An exposed leucine on one helix is the landmark of this site on an anti-sigma factor antagonist from Nocardioides, here paired with a 74-residue minibinder. The structures are modeled, so every effect on binding is a prediction rather than a measurement.

Target: MQFSLQSTVTPPDVTLELSGELDIFTADQVSREVDRALWSGCRRALLDTSEVTFVDASALGVLARARDLMRSCAGTMEIVSFSPVVLRLCLLTGLSSLLSDPPKAAVAS

Starting binder: LIKRPFTDEEIDMILEDAKEYMKRRYPEIKTYEELRKAYENKEVGGNMALLINASPDEEYKERAYEKSIEYLTN

Here is the predicted structure of the unmutated complex.
């Protein structure tokens, strides 16, 4: 599925709707949108990844760094909706803290 | 990203989720030696790099290479 990013700015919030394959190249686009929103005064980034069909570890790394940038500016970033592949990789890589409401002590399934 | 040794089951889950993407991303990699050379030249990223980087010793690294090739060629 082809990657798609939709950005909706409602200050202080920005909502990013992602679909398709999330890799280093497409995650870079997400990072740029977060950066743009931050410079526009947004301080809460909400990522909807429910339509993401694939994610790799490098993409999660990019997202984690974007979250760290938001935190350095007293903001927040969370994945508020997530597909099974996003959930699974976050759990396996120890990045479940990116998720707003992850399954408690899930057995990674 | 937490870098830790993955179990065989976890390796299979990571690679199964990624196999069709990896085949498109690395169509030139068909053998263990090609993967090893590509990794050493920093031409491999994503989930295969995660698995190889997480290996605590050469035995684990060899397993990561072997598993990755199984998924790329099957």
């Amino acid at each position: 599925m082809q990657f798609s990013l939709q950005s909706t700015v409602t200050p202080p919030d920005v909502t990013l709707e992602l679909s398709g394959e999330l890799d280093i190249f497409t995650a870079d686009q997400v990072s740029r949108e977060v950066d743009r929103a931050l410079w526009s005064g947004c301080r809460r980034a909400l990522l909807d990844t429910s339509e993401v069909t694939f994610v790799d570890a490098s993409a999660l790394g990019v997202l984690a760094r974007a979250r760290d940038l938001m935190r350095s500016c007293a903001g927040t970033m969370e994945i508020v909706s997530f597909s099974p592949v996003v959930l699974r990789l976050c759990l396996l890589t120890g990045l479940s803290s990116l998720l707003s409401d992850p399954p408690k002590a899930a057995v990674a399934s | 990203l937490i870098k830790r040794p993955f179990t065989d089951e976890e390796i299979d889950m990571i690679l199964e989720d990624a196999k069709e993407y990896m085949k498109r991303r690395y169509p030139e990699i068909k053998t263990y030696e090609e993967l090893r050379k590509a990794y050493e030249n920093k031409e491999v990223g994503g989930n295969m790099a995660l698995l190889i980087n997480a290996s605590p010793d050469e035995e684990y690294k060899e397993r990561a290479y072997e598993k990755s090739i199984e998924y790329l060629t099957n």

That leucine is target L92, flanked by R88 and T93. Nearby target loops supply F54, D56 and the acidic E21 and D23. Each mutant is built on, and compared with, the best design so far, the working design.

I14→K alters a residue in the binder's first helix that rests against target L92. Predicted affinity decreases sharply, and the mutant cannot be placed reliably on the target. Lysine probably brings a charge where the leucine needs a nonpolar partner.

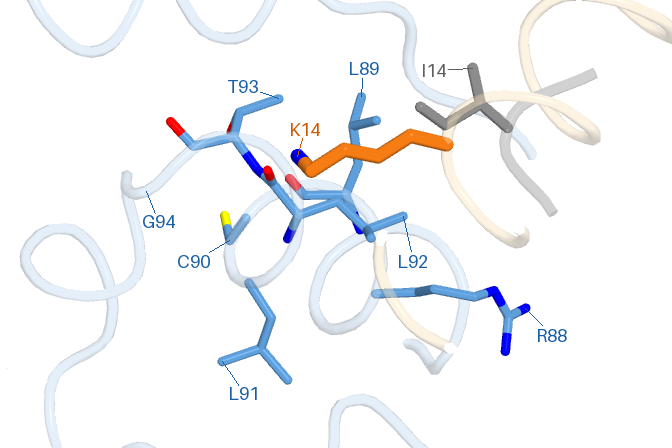
I14→K overlaid on the earlier pose near target R88 and L92, with the old side chain gray, the new one orange and the target blue. Dashes in these pictures mark polar contacts in a single prediction; a bond that most other predictions lack is treated as absent in the text.

I2→F + F6→Y + R24→L + L50→F involves the binder's backbone hydrogen bond to target T93, a light touch on L92, the salt bridge to E21 and a contact with A57, respectively. This mutant is expected to be a weaker binder. It docks differently, with F2 against target S83 and P84 and Y6 against P84. No single change can be blamed.

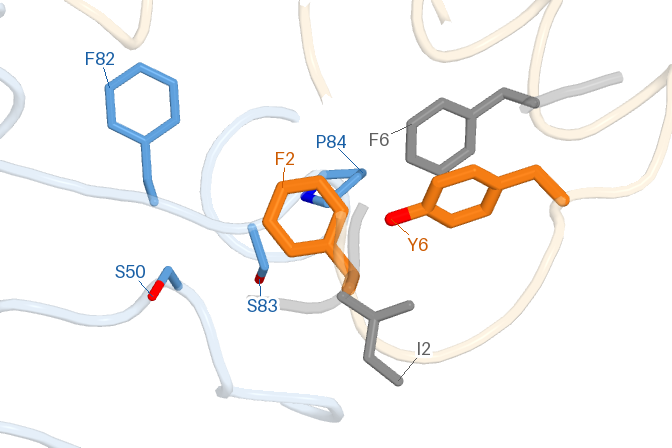
I2→F and F6→Y near target F82, S83 and P84, with the old binder overlaid on the new pose.

E10→D shortens a first-helix side chain lying against target L92. The mutant scores below the working design. D10 still reaches L92 and binder F6 settles against it, but binder L1 leaves target T93 and binder R4 loses its hydrogen bond to the L92 backbone. Glutamate's extra methylene may help seat the N-terminal loop.

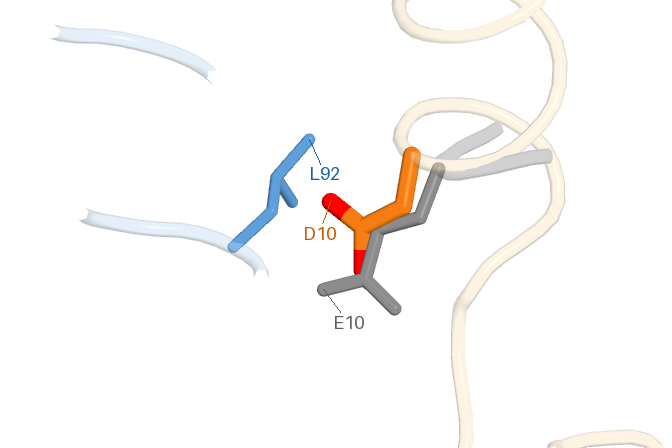
E10→D beside target L92.

P56→D replaces a binder loop proline that has no consistent contact with the target. Predicted affinity increases, and this becomes the working design. The aspartate also stays clear of the target, while binder F6 now packs against L92. The effect seems indirect, perhaps through loop geometry or charge.

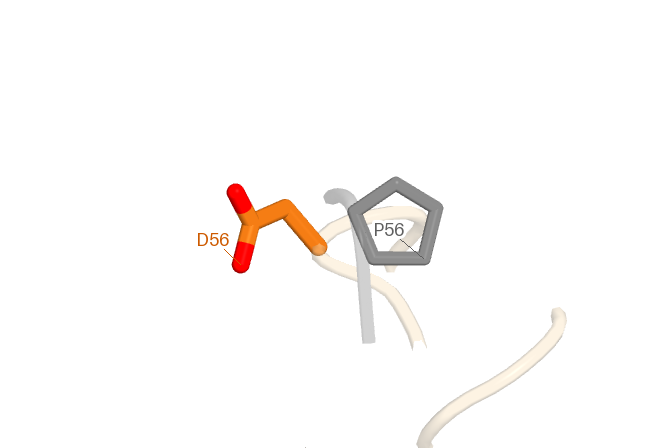
P56→D, with no target residue close enough to show.

M13→F enlarges a first-helix residue that only grazes target R88. The change is expected to reduce affinity. The ring does lie against R88, so added contact alone is not enough; it might disturb the arginine's salt bridge with binder D17, although the contacts do not show this.

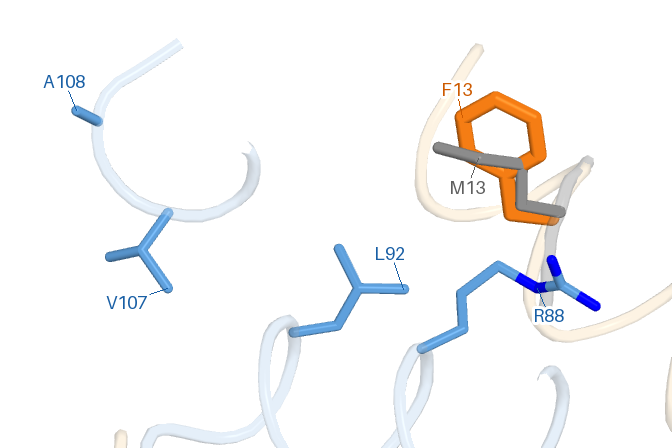
M13→F near target R88 and L92.

P5→E + E20→D + S55→G + E70→K changes binder positions in two loops and two helices, none regularly touching the target. The mutant is expected to be a stronger binder and takes over as the working design, keeping P56→D. The new residues also lie outside the interface, but binder N47 gains a backbone hydrogen bond with target D56. A subtle adjustment of the fold is plausible, with no way to credit one change.

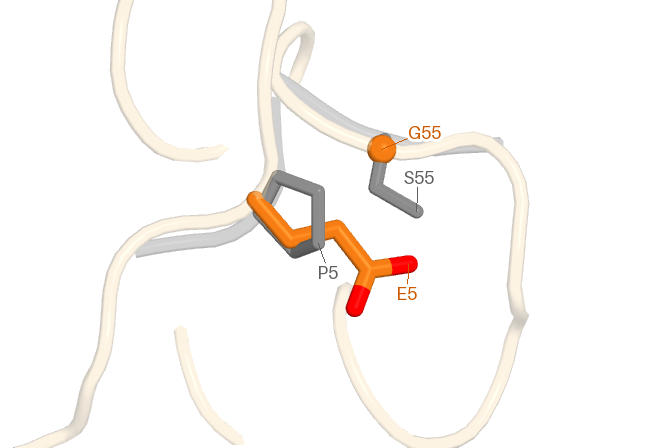
P5→E and S55→G, with no target residue within drawing distance.

In L1→M + D17→G + R24→K + G46→A, the original L1 touches target T93 and L95, D17 meets V85 and pairs with R88, R24 pairs with E21, and G46 brushes D56 and A57. Predicted affinity is much lower, and no dependable complex emerges. Glycine at 17 is a suspect, since it removes a side chain and tends to loosen helices, but it is not tested alone.

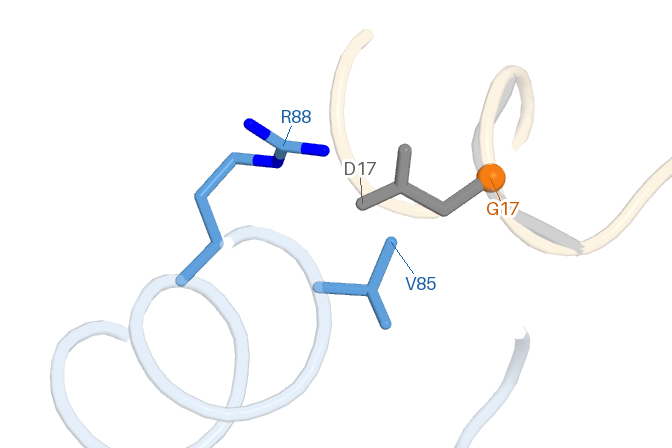
D17→G overlaid on the earlier pose beside target V85 and R88.

F6→Y, now by itself, adds a hydroxyl to the binder ring that leans on target L92. It scores far below the working design, and its placement is uncertain. There may be no room or hydrogen-bond partner for the hydroxyl in this nonpolar cluster.

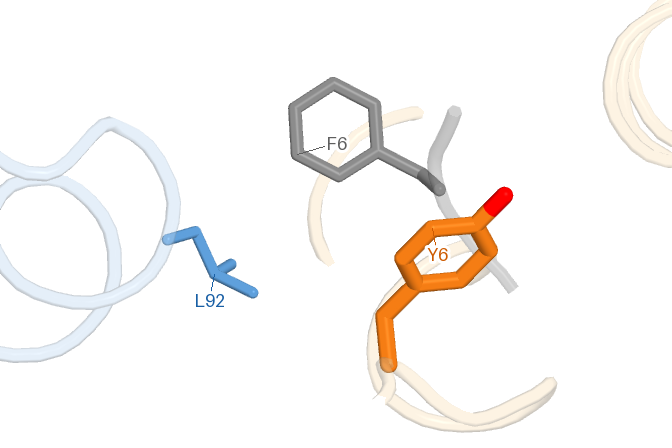
F6→Y overlaid on the earlier pose beside target L92.

L1→I + D17→V + N47→Y + L50→S revisits binder positions 1 and 17 along with the third helix, where N47 hydrogen-bonds to target V55, D56 and A57, and L50 covers A57. Together they are expected to reduce affinity greatly. The model finds no convincing arrangement. Tyrosine is unlikely to reproduce asparagine's compact bonding and serine offers little nonpolar surface, though their effects cannot be separated.

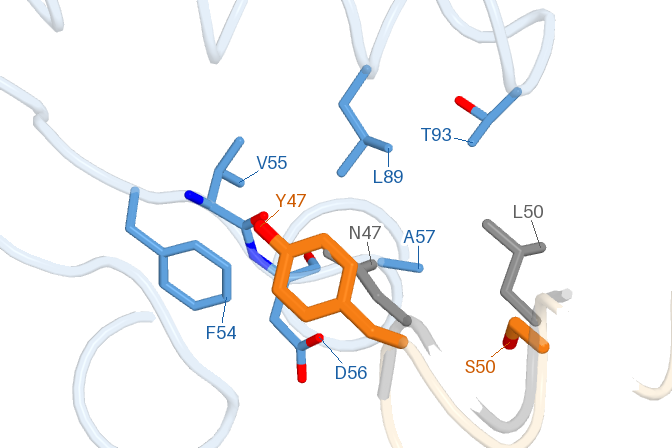
N47→Y and L50→S overlaid on the earlier pose near target V55, D56 and A57.

E10→Q keeps the length of the binder side chain against target L92 but removes its charge. Predicted affinity decreases steeply, leaving the binding mode unresolved. Taken with the aspartate mutant, this suggests that both reach and charge matter, although no salt bridge to the target explains why.

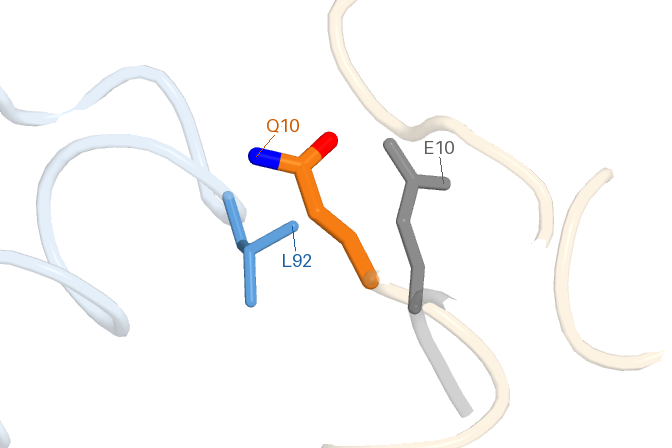
E10→Q overlaid on the earlier pose next to target L92.

A18→L adds bulk where the binder's first helix meets target F54. The result is expected to be a much weaker binder. Leucine still touches F54 and binder Y21 gains contact with target E21, but binder N47 loses its backbone bond with target D56. The larger side chain probably wedges apart a close fit.

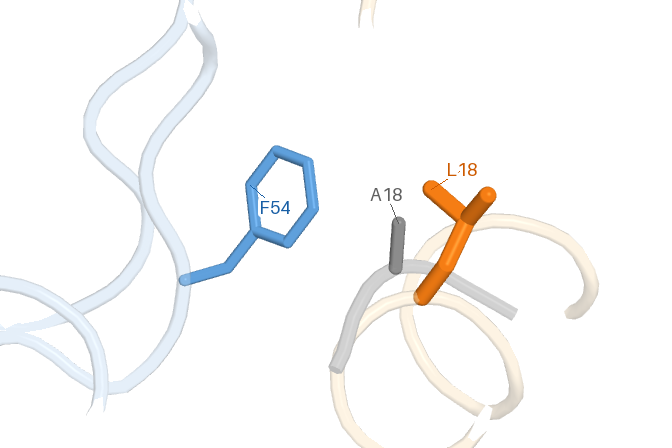
A18→L against target F54.

Y21→M replaces a binder tyrosine that lies against target F54 and D23 and hydrogen-bonds to the latter. Predicted affinity is far lower, with no trustworthy docking. Methionine has neither the ring nor the hydroxyl, and either loss could matter.

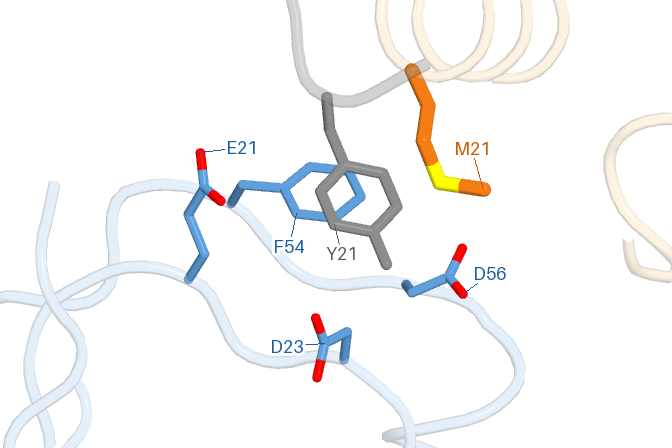
Y21→M overlaid on the earlier pose among target E21, D23, F54 and D56.

L50→T puts a smaller, partly polar side chain at the binder's contact with target A57. The mutant scores well below the working design. The contact survives, so it does not explain such a large drop. Threonine may fill the space poorly or, being beta-branched, destabilize the third helix.

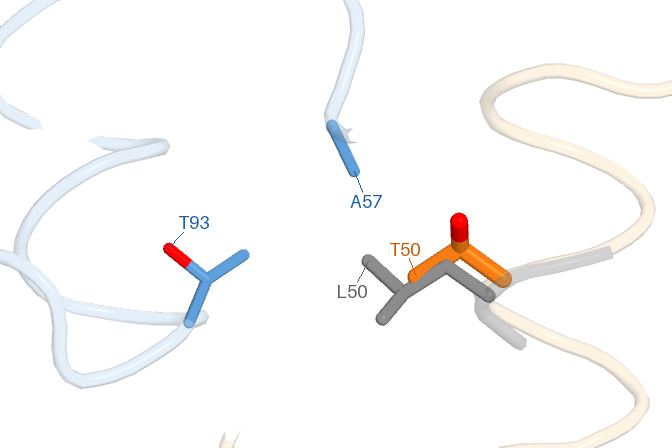
L50→T near target A57 and T93.

I2→G + D17→G + Y21→F + N47→Y changes the binder's hydrogen-bonding or charged partners for target T93, R88, D23 and the V55–A57 stretch. A large decrease in predicted affinity follows. No pose can be trusted, as might be expected when several polar anchors are disturbed at once.

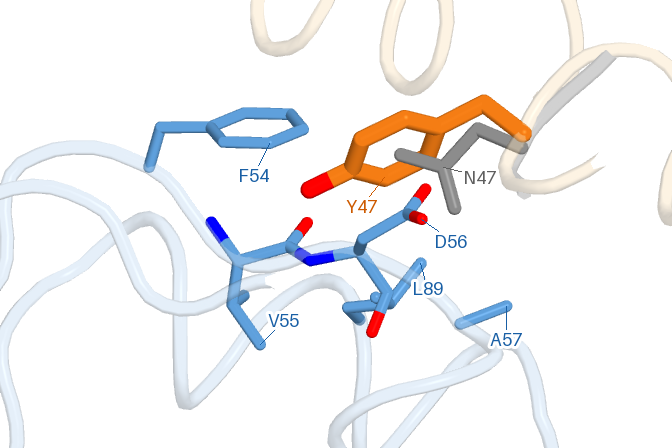
N47→Y overlaid on the earlier pose near target F54, V55, D56 and A57.

L1→S + I2→Q + D17→I + L50→F changes the binder's N-terminal contacts with target T93, G94 and L95, its salt bridge to R88 and its cover over A57. Predicted affinity is about the same, and the working design stays. S1 and Q2 disengage, and binder R4, F6 and E10 let go of target L92. Meanwhile I17 lies against target R88 and L89, F50 spans A57 and T93, binder R25 meets target F25, and binder G46 makes a backbone hydrogen bond with target S58. These gains apparently offset the losses, so the R88 salt bridge is dispensable in this setting.

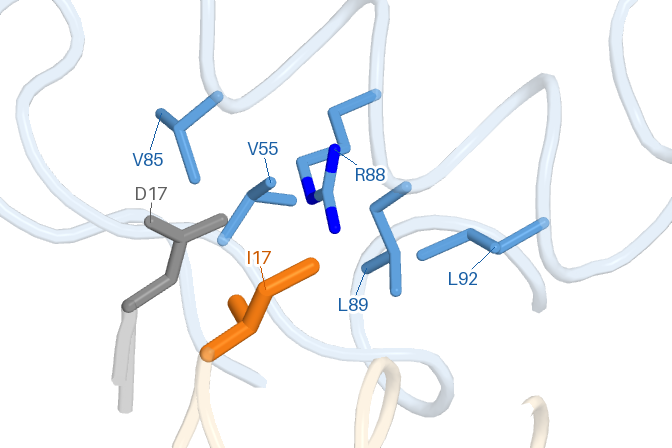
D17→I among target V85, R88, L89 and L92.

L1→M alone swaps the binder leucine on target T93 and L95 for a more flexible nonpolar residue. It scores level with the working design and is not adopted. Methionine keeps both contacts and adds target A57, and binder L50 reaches T93, but the backbone bond between binder N47 and target D56 goes. This change is therefore unlikely, by itself, to explain the earlier drop with L1→M + D17→G + R24→K + G46→A.

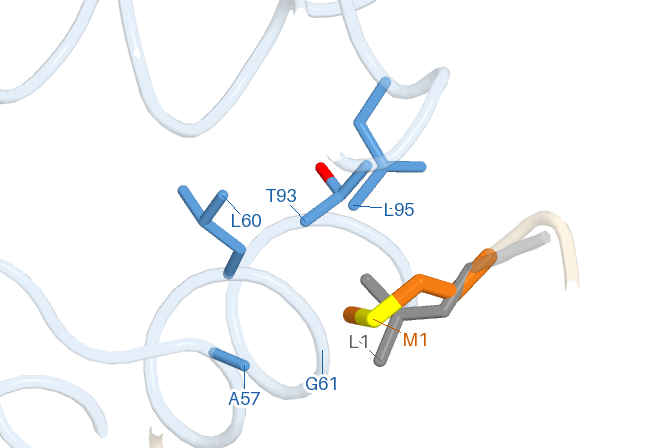
L1→M near target A57, T93 and L95.

I2→M + M13→S + D17→K + Y21→R alters binder residues that meet target T93 and G94, skim R88 and L92, pair with R88, and engage D23 and F54, respectively. Predicted affinity is much lower, and the complex is poorly defined. Lysine may repel R88 and arginine may substitute badly for the tyrosine ring, but neither is isolated.

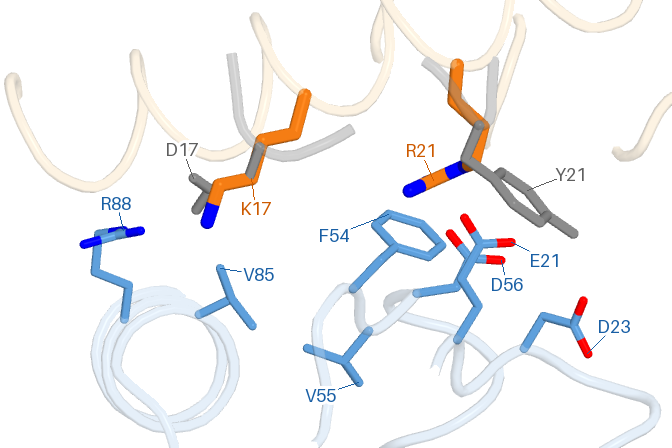
Y21→R and D17→K overlaid on the earlier pose near target D23, F54 and R88.

The best design overall carries P5→E + E20→D + S55→G + P56→D + E70→K. It has a confidently modeled interface and is expected to be a much stronger binder than the start, although none of these residues consistently touches the target.

Final binder: LIKREFTDEEIDMILEDAKDYMKRRYPEIKTYEELRKAYENKEVGGNMALLINAGDDEEYKERAYEKSIKYLTN

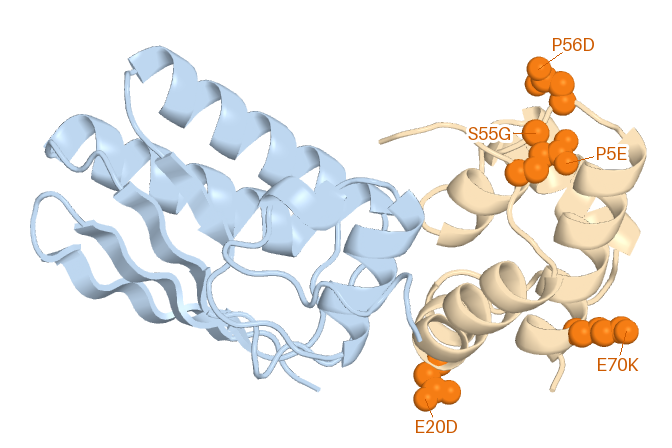
The final complex, with the target pale blue, the binder pale orange and the changed side chains as orange spheres.

The predictions favor surrounding target L92 with nonpolar binder F6 and I14 and a full-length, charged E10, while R4 and I2 hydrogen-bond along the L92–T93 backbone. At target F54 they favor a small residue at binder 18 and tyrosine at 21, which also bonds to target D23. Target A57 suits a sizeable hydrophobe at binder 50, and binder 1 accepts leucine or methionine. Binder N47 bonds to the target's V55–A57 stretch and binder R24 and D17 pair with target E21 and R88, though none is tested alone and isoleucine can serve at 17 alongside other changes. The models disfavor lysine at binder 14, a hydroxyl at 6, a shorter or neutral side chain at 10, extra bulk at 13 or 18, methionine at 21 and threonine at 50. Here the predicted gains come from keeping the interface residues and adjusting the binder around them.